# Stepwise mutation of a nanobody against a Sulfitobacter histidine kinase

The target was a histidine kinase from Sulfitobacter, possibly a single domain of it.

Target sequence: MIDWLKINSLRDEIGKDDFPEVVEIFIEEVAEMISGLPPKGSRDTLGADLHALKGSALNLGFADFANLCQIGETRAANGDAAGIELEPILKCYEESKNAFLSGLENGKLT

Starting nanobody, numbered sequentially rather than by an antibody scheme: QVQLQESGGGLVQPGGSLRLSCAASGTDSKLIYMGWYRQAPGKERELVASIIGDSIIDYAESVEGRFTISRDNVKNTLYLQMNSLKPEDTAMYYCRDRIRGSWGQGTQVTVSS

Predicted structure:
């Protein structure tokens, strides 16, 4: 679900003073990428969109979400963008985001 | 007020290389969240590469494996090493401070025979 060791490393590299602002901006940018997926967006660019989301997911330690993005990216690369099921991907994102925000509130960072 | 100035663009043949620089001034603070963007004629500006801190790096699919973002914190300078350039890489390239929203003026990269 969430790789909290990855998130601790992110905080240490960014610095405590900057971390909250950087995380807020990063989450907002991910949310905008999510809102641009089909049906609002096009399946023509879905492979590239999932590639970008995978990178962001790995940076936030959203391991399960990153894996689903990778599977979708691979299907798009094989010419099957139409067959990608977005509902499981979006559900995993929402669960990962909620777990992440709850963990920040509950002191999962050291 | 952060000021960003790109340099290093130019005309290059397909398969060639260029190294872009983005010099930052007007702040003593480190620039934690930086990115390179590009805009080809008639297209929207797109993110090409991003860096958070010193080592948290992402690339657009279209450039992954060919471009490398890096930084020099002493010089307060962001770099984009561009290898194996293709005609579709032709664009105006911009650096951006993604926290403050500041943009550079851009440097033209043209990949043509």
């Amino acid at each position: 679900m969430i790789d909290w060791l990855k998130i601790n490393s992110l905080r240490d590299e960014i610095g405590k003073d900057d971390f909250p602002e950087v995380v807020e901006i990063f989450i907002e940018e991910v949310a905008e990428m999510i809102s641009g997926l089909p049906p609002k967006g096009s399946r023509d660019t879905l492979g590239a969109d999932l590639h970008a989301l995978k990178g962001s997911a790995l940076n936030l330690g959203f391991a399960d979400f990153a894996n689903l993005c990778q599977i979708g990216e691979t299907r798009a690369a094989n010419g099957d963008a139409a067959g990608i099921e977005l509902e499981p991907i979006l559900k995993c994102y929402e669960e990962s985001k909620n777990a992440f925000l709850s963990g920040l509130e509950n002191g999962k960072l050291t | 007020q952060v000021q960003l100035q790109e340099s290093g663009g130019g005309l290059v043949q397909p398969g060639g290389s260029l190294r872009l620089s983005c010099a930052a001034s007007g702040t003593d603070s480190k620039l934690i969240y930086m990115g390179w963007y590009r805009q080809a004629p008639g297209k929207e500006r797109e993110l090409v590469a991003s860096i958070i801190g010193d080592s948290i790096i992402d690339y657009a699919e279209s450039v992954e494996g060919r471009f490398t973002i890096s930084r020099d914190n002493v010089k307060n300078t962001l770099y984009l090493q561009m290898n194996s350039l293709k005609p579709e890489d032709t664009a105006m390239y911009y650096c951006r401070d993604r926290i403050r929203g500041s943009w550079g003026q851009g440097t033209q990269v043209t990949v043509s025979s």

All structures and binding effects described here were predicted, not measured.

## Step 1. Ile57Thr

With Ile57Thr, predicted affinity was essentially unchanged, and the starting design remained the current lead. Neither side chain at this CDR2 position made steady contact with the target, although neighboring binder Asp58 lost its hydrogen bond to target Asn59.

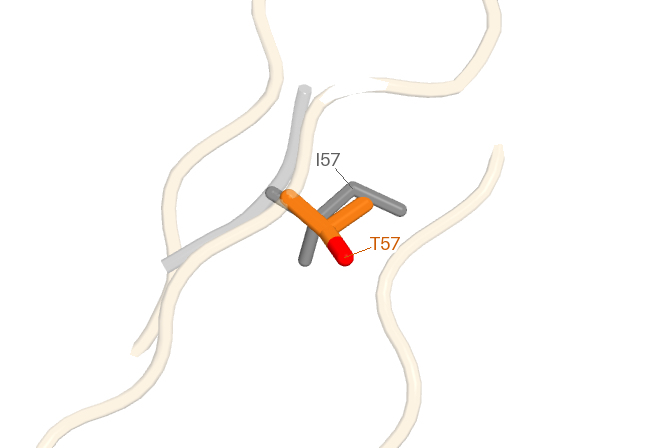
Ile57Thr, with the old side chain gray and the new one orange; target residues, blue in the close-ups, are too distant to appear here. Here and below, any dashes link polar atoms that lie close in one sampled model; the discussion ignores those that don't recur across predictions.

## Step 2. Ile56Ala

Ile56Ala in CDR2 made the nanobody far superior in predicted binding, and the variant became the current lead. Isoleucine had rested against target Leu10, Glu13 and Asn59, whereas alanine touched only Asn59. Binder Ile99 also lost contact with target Ile25. These losses did not explain the gain, though removing a β-branched residue may have let the loop settle more comfortably.

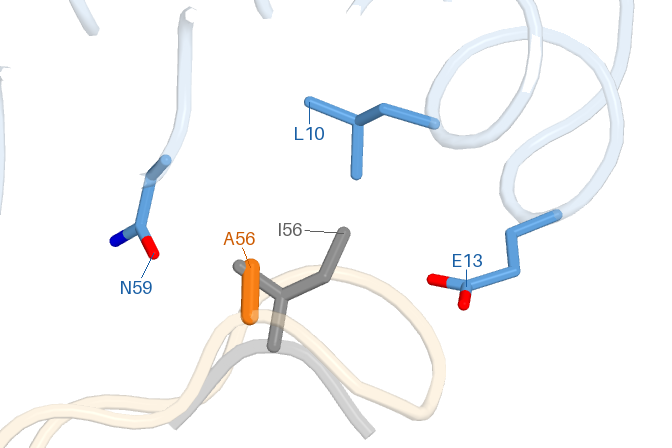
Ile56Ala beside target Leu10, Glu13 and Asn59.

## Step 3. Gly53Val and Tyr59Val

Modelled binding of the Gly53Val/Tyr59Val variant showed a large loss, and both CDR2 mutations were discarded. Val53 pressed against target Glu13 and Ile14, which glycine had only grazed, while binder Asp54 and Ser55 lost their backbone hydrogen bonds to that glutamate. Val59 lacked the backbone hydrogen bond that Tyr59 had made to target His51. The added packing apparently could not replace these polar contacts, but neither mutation could be singled out.

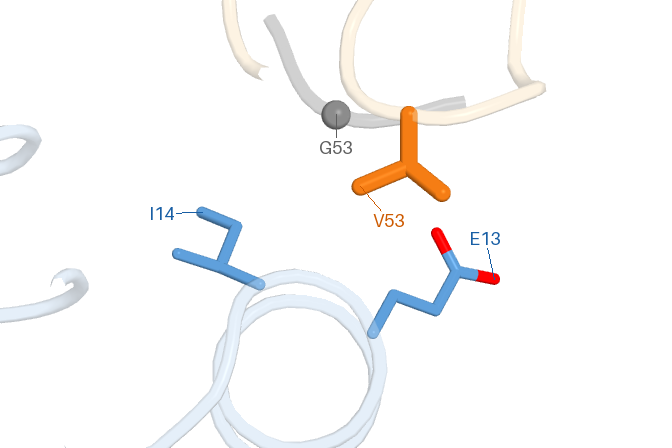
Gly53Val beside target Glu13 and Ile14.

## Step 4. Asp54Glu and Arg98Lys

The prediction for Asp54Glu with Arg98Lys was no appreciable change, so the current lead stood. Both mutations conserved charge. In CDR2, Glu54 kept the backbone hydrogen bond to target Glu13, and in CDR3, Lys98 kept the salt bridge to target Glu29.

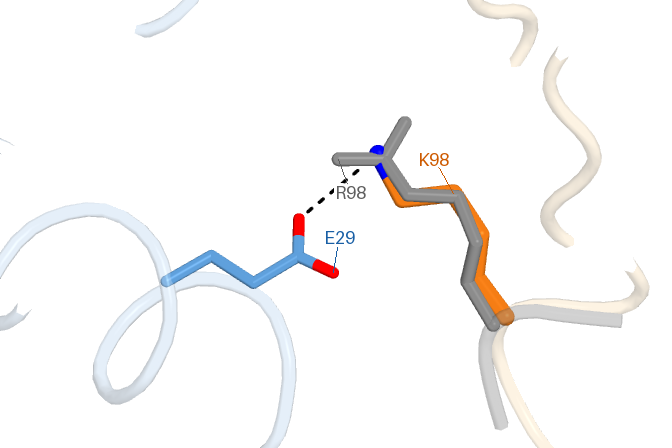
Arg98Lys beside target Glu29.

## Step 5. Ile32Thr and Gly53Asp

With Ile32Thr and Gly53Asp in place, the nanobody was expected to bind far worse, and neither was kept. No reliable bound structure emerged, leaving the new contacts unknown. Threonine may have weakened the packing of CDR1 residue 32 against target Ile14 and Asp18, and Asp53 may have been repelled by target Glu13.

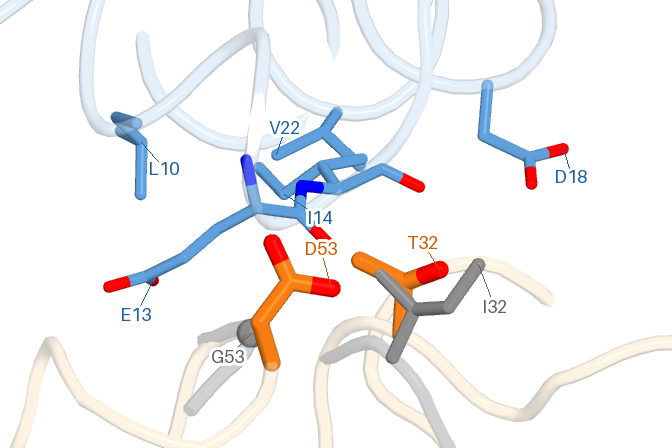
Ile32Thr and Gly53Asp superimposed on the earlier design's pose, with target Leu10, Glu13, Ile14, Asp18 and Val22.

## Step 6. Ile99Met

Ile99Met in CDR3 helped predicted binding and was carried forward. Isoleucine had contacted target Glu21, while methionine also reached target Val22, suggesting that a longer, flexible nonpolar chain fitted this helix surface better. Elsewhere, binder Tyr33 gained packing against target Glu29, and binder Ile52 lost contact with target Ile14.

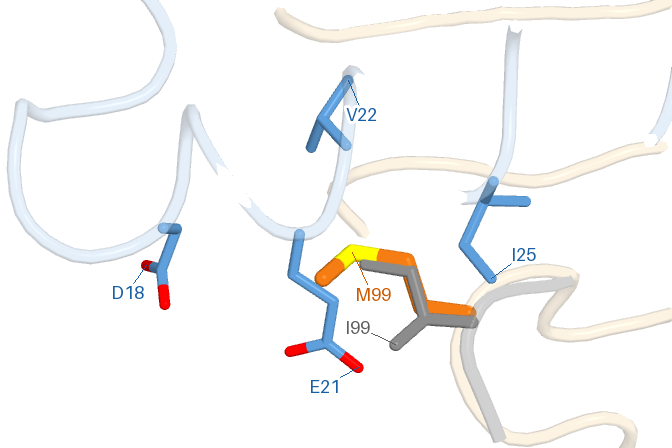
Ile99Met with target Asp18, Glu21, Val22 and Ile25.

## Step 7. Gly53Thr and Asp58Leu

As a result of Gly53Thr and Asp58Leu, predicted affinity rose, and both entered the current lead. Thr53 lay against target Leu10, Glu13 and Ile14 and hydrogen-bonded to Glu13, where glycine had made only glancing contact. Leu58 extended aspartate's contact with target Gly55 to Ser56, plausibly because a nonpolar side chain could cover the helix surface left open by these small residues.

The CDR2 backbone also changed partners: binder residues 54 and 55 lost their backbone hydrogen bonds to target Glu13, while Ser55 and Ile57 of the binder gained them to target Lys6 and Asn59, respectively. The benefit could not be assigned to either mutation alone.

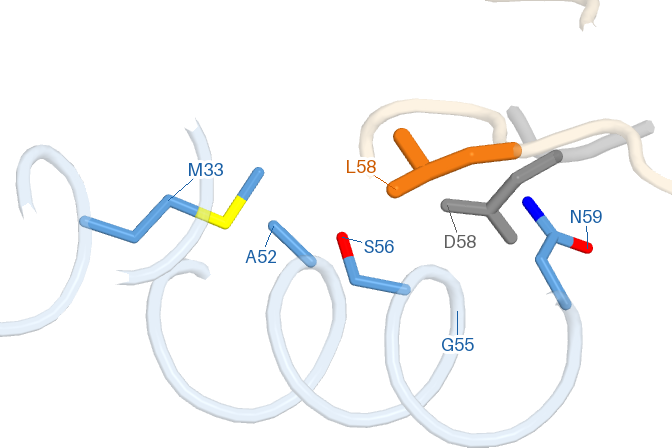
Asp58Leu with target Met33, Ala52, Gly55, Ser56 and Asn59.

## Step 8. Ile57Thr

In this background, Ile57Thr left the nanobody inferior to the current lead in modelled binding and was dropped. The backbone hydrogen bond to target Asn59 survived, but binder Thr53 lost contact with target Ile14. The contrast with step 1 suggested that this side chain mattered indirectly once its backbone engaged the target.

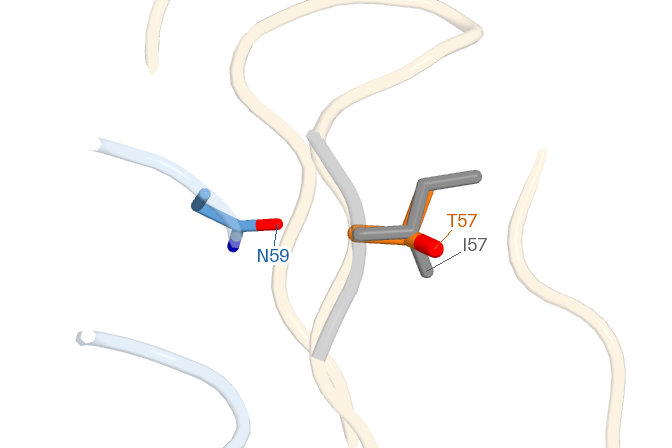
Ile57Thr beside target Asn59.

## Step 9. Arg98Lys and Met99Ile

Computed binding of the Arg98Lys/Met99Ile variant was roughly level with the current lead, which was retained. Lys98 kept the salt bridge to target Glu29 but lacked arginine's bridge to target Glu32 and its packing against target Ile25 and Glu29. Ile99 now reached both target Glu21 and Val22, as methionine did, so methionine's earlier advantage may have depended on context.

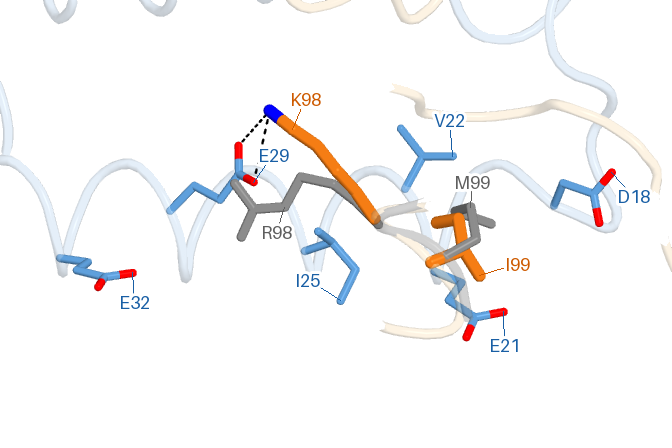
Met99Ile and Arg98Lys with target Asp18, Glu21, Val22, Ile25, Glu29 and Glu32.

## Step 10. Leu58Val

The prediction for Leu58Val was weaker binding, and leucine stayed. The shorter valine still touched target Gly55 but no longer Ser56. Contacts of binder Thr53 with target Ile14 and of binder Arg98 with target Ile25 also disappeared. Leucine's reach, beyond its nonpolar character, therefore seemed to matter.

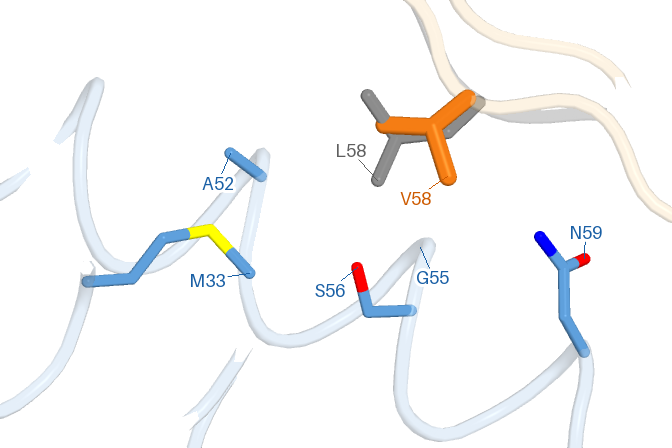
Leu58Val with target Met33, Ala52, Gly55, Ser56 and Asn59.

## Step 11. Ala56Phe and Arg98Lys

Carrying Ala56Phe and Arg98Lys, the nanobody was expected to bind about as well as before, and the pair was not adopted. Phe56 touched target Lys6 and Leu10 as well as Asn59, while Lys98 again kept only the salt bridge to target Glu29. Binder Tyr33, Ile52 and Thr53 lost some nonpolar contact, perhaps offsetting the added packing. Tolerance of phenylalanine argued against size alone explaining step 2.

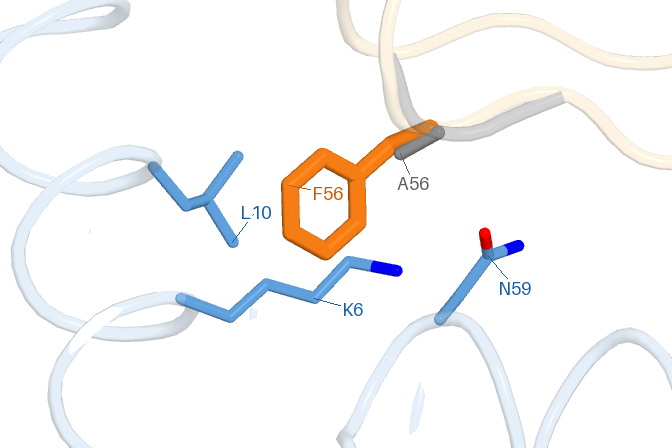
Ala56Phe with target Lys6, Leu10 and Asn59.

## Step 12. Tyr33Gln and Tyr59Gly

Together, Tyr33Gln and Tyr59Gly severely hindered predicted binding and were rejected. The variant could not be placed on the target with confidence. In CDR1, Tyr33 had covered target Val22, Ile25, Phe26 and Glu29 and hydrogen-bonded to Glu29, a dual role that glutamine would probably fill poorly. Gly59 may have loosened the backbone that bonded to target His51, but the two effects were not separated.

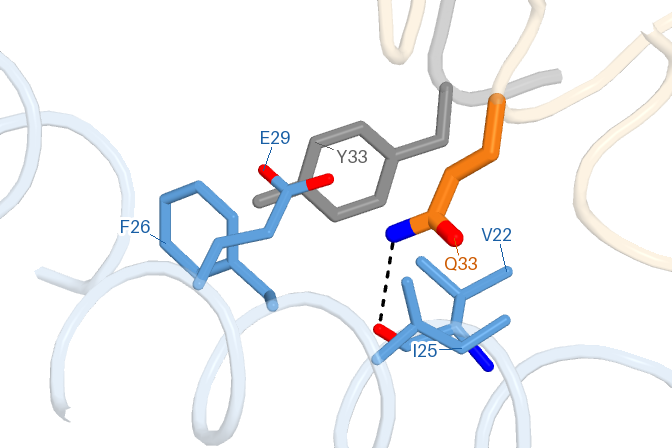
Tyr33Gln with target Val22, Ile25, Phe26 and Glu29.

## Step 13. Ser50Tyr and Asp54Glu

With Ser50Tyr and Asp54Glu, the nanobody gained predicted affinity and became the current lead. In CDR2, Ser50 had merely brushed target Glu29, whereas the longer tyrosine hydrogen-bonded to target Ser56 and Asn59. Binder Ile52 gained contact with target Phe26, although binder Tyr33 and Thr53 lost some packing. Residue 54 made no steady contact in either form, so Tyr50 was the likelier contributor, but it was not tested alone.

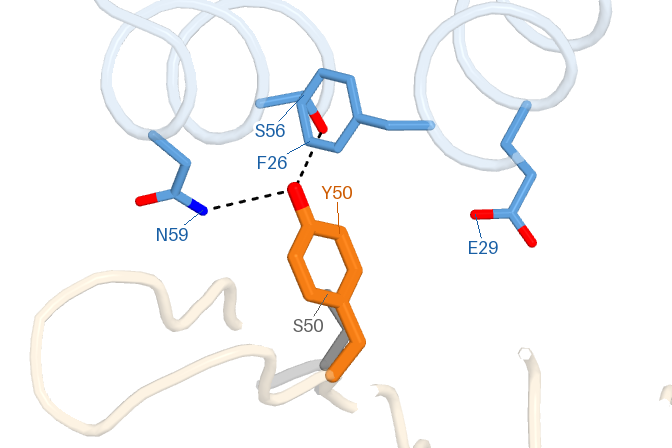
Ser50Tyr with target Phe26, Glu29, Ser56 and Asn59.

## Step 14. Ile52Phe

Modelled binding of the Ile52Phe variant fell far below that of the current lead, and isoleucine was kept. This CDR2 residue had spanned target Ile14 and Phe26, while phenylalanine contacted target Val22 and Phe26. The rigid ring may have fitted the nonpolar patch poorly, although the exchange of contacts did not account for so large a loss.

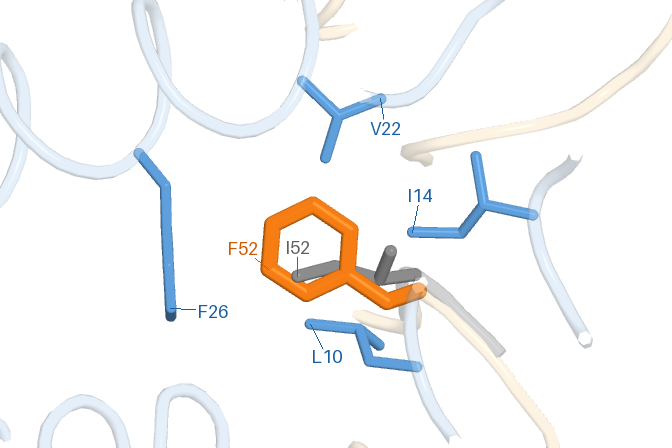
Ile52Phe with target Leu10, Ile14, Val22 and Phe26.

## Step 15. Ile32Tyr

The computed outcome for Ile32Tyr was a loss, so the mutation was set aside. Tyrosine kept the contact with target Asp18, and it both packed against target Ile14 and hydrogen-bonded to its backbone. However, binder Lys30 lost its salt bridge to target Asp18, and binder Ile52 lost contact with target Ile14. The new interactions may have been worth less than those displaced.

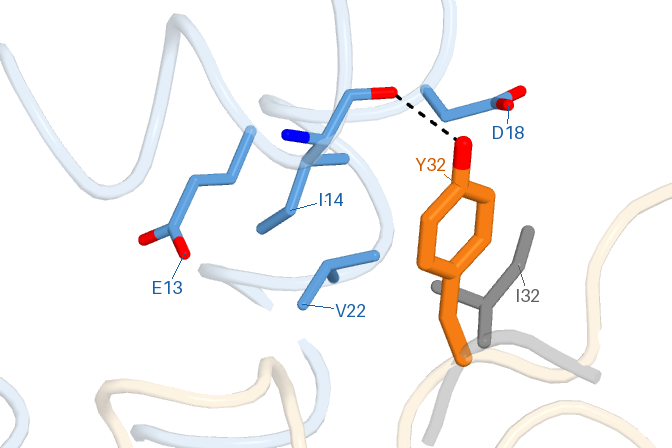
Ile32Tyr with target Glu13, Ile14, Asp18 and Val22.

## Step 16. Ile57Phe

With Ile57Phe in place, the nanobody was predicted to bind worse, and the current lead was unchanged. The backbone hydrogen bond to target Asn59 persisted, while binder Tyr33 lost packing against target Glu29. As with threonine in step 8, the local contacts offered no explanation, suggesting an indirect effect.

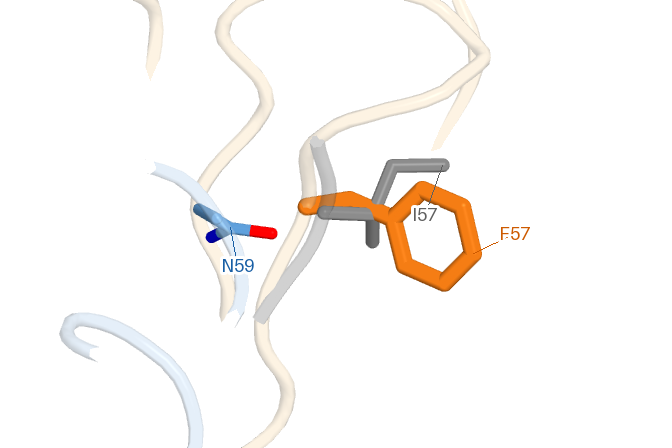
Ile57Phe beside target Asn59.

## Final design and target preferences

The best design came from step 13 and carried Ser50Tyr, Gly53Thr, Asp54Glu, Ile56Ala, Asp58Leu and Ile99Met. It was predicted to bind far better than the starting nanobody, with a confidently modelled interface.

Final sequence: QVQLQESGGGLVQPGGSLRLSCAASGTDSKLIYMGWYRQAPGKERELVAYIITESAILYAESVEGRFTISRDNVKNTLYLQMNSLKPEDTAMYYCRDRMRGSWGQGTQVTVSS

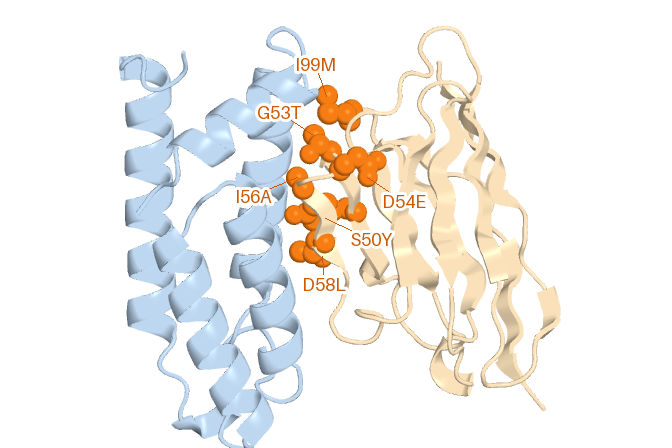
The final complex, with the target pale blue, the binder pale orange and the mutated side chains as orange spheres.

The predictions favored nonpolar coverage of target Ile14, Val22, Ile25 and Phe26 by binder Tyr33, Ile52 and Met99, together with binder Leu58 over target Ala52, Gly55 and Ser56. Acidic target residues were met by donors or positive charges: Glu29 by binder Tyr33 and arginine or lysine at 98, Glu13 by binder Thr53 and Ser55, and Asp18 by binder Lys30. Binder Tyr50 bonded to target Ser56 and Asn59, and the CDR2 backbone to target Lys6, His51 and Asn59. Within that loop, alanine was strongly preferred to isoleucine at 56, and isoleucine was ultimately preferred to threonine or phenylalanine at 57.

The predictions disfavored phenylalanine at binder position 52, tyrosine at 32 and valine at 58. They also strongly disfavored Gly53Val/Tyr59Val, Ile32Thr/Gly53Asp and Tyr33Gln/Tyr59Gly, each assessed only as a pair. Added contacts alone did not reliably improve predicted binding, since gains at one position often came with losses at another.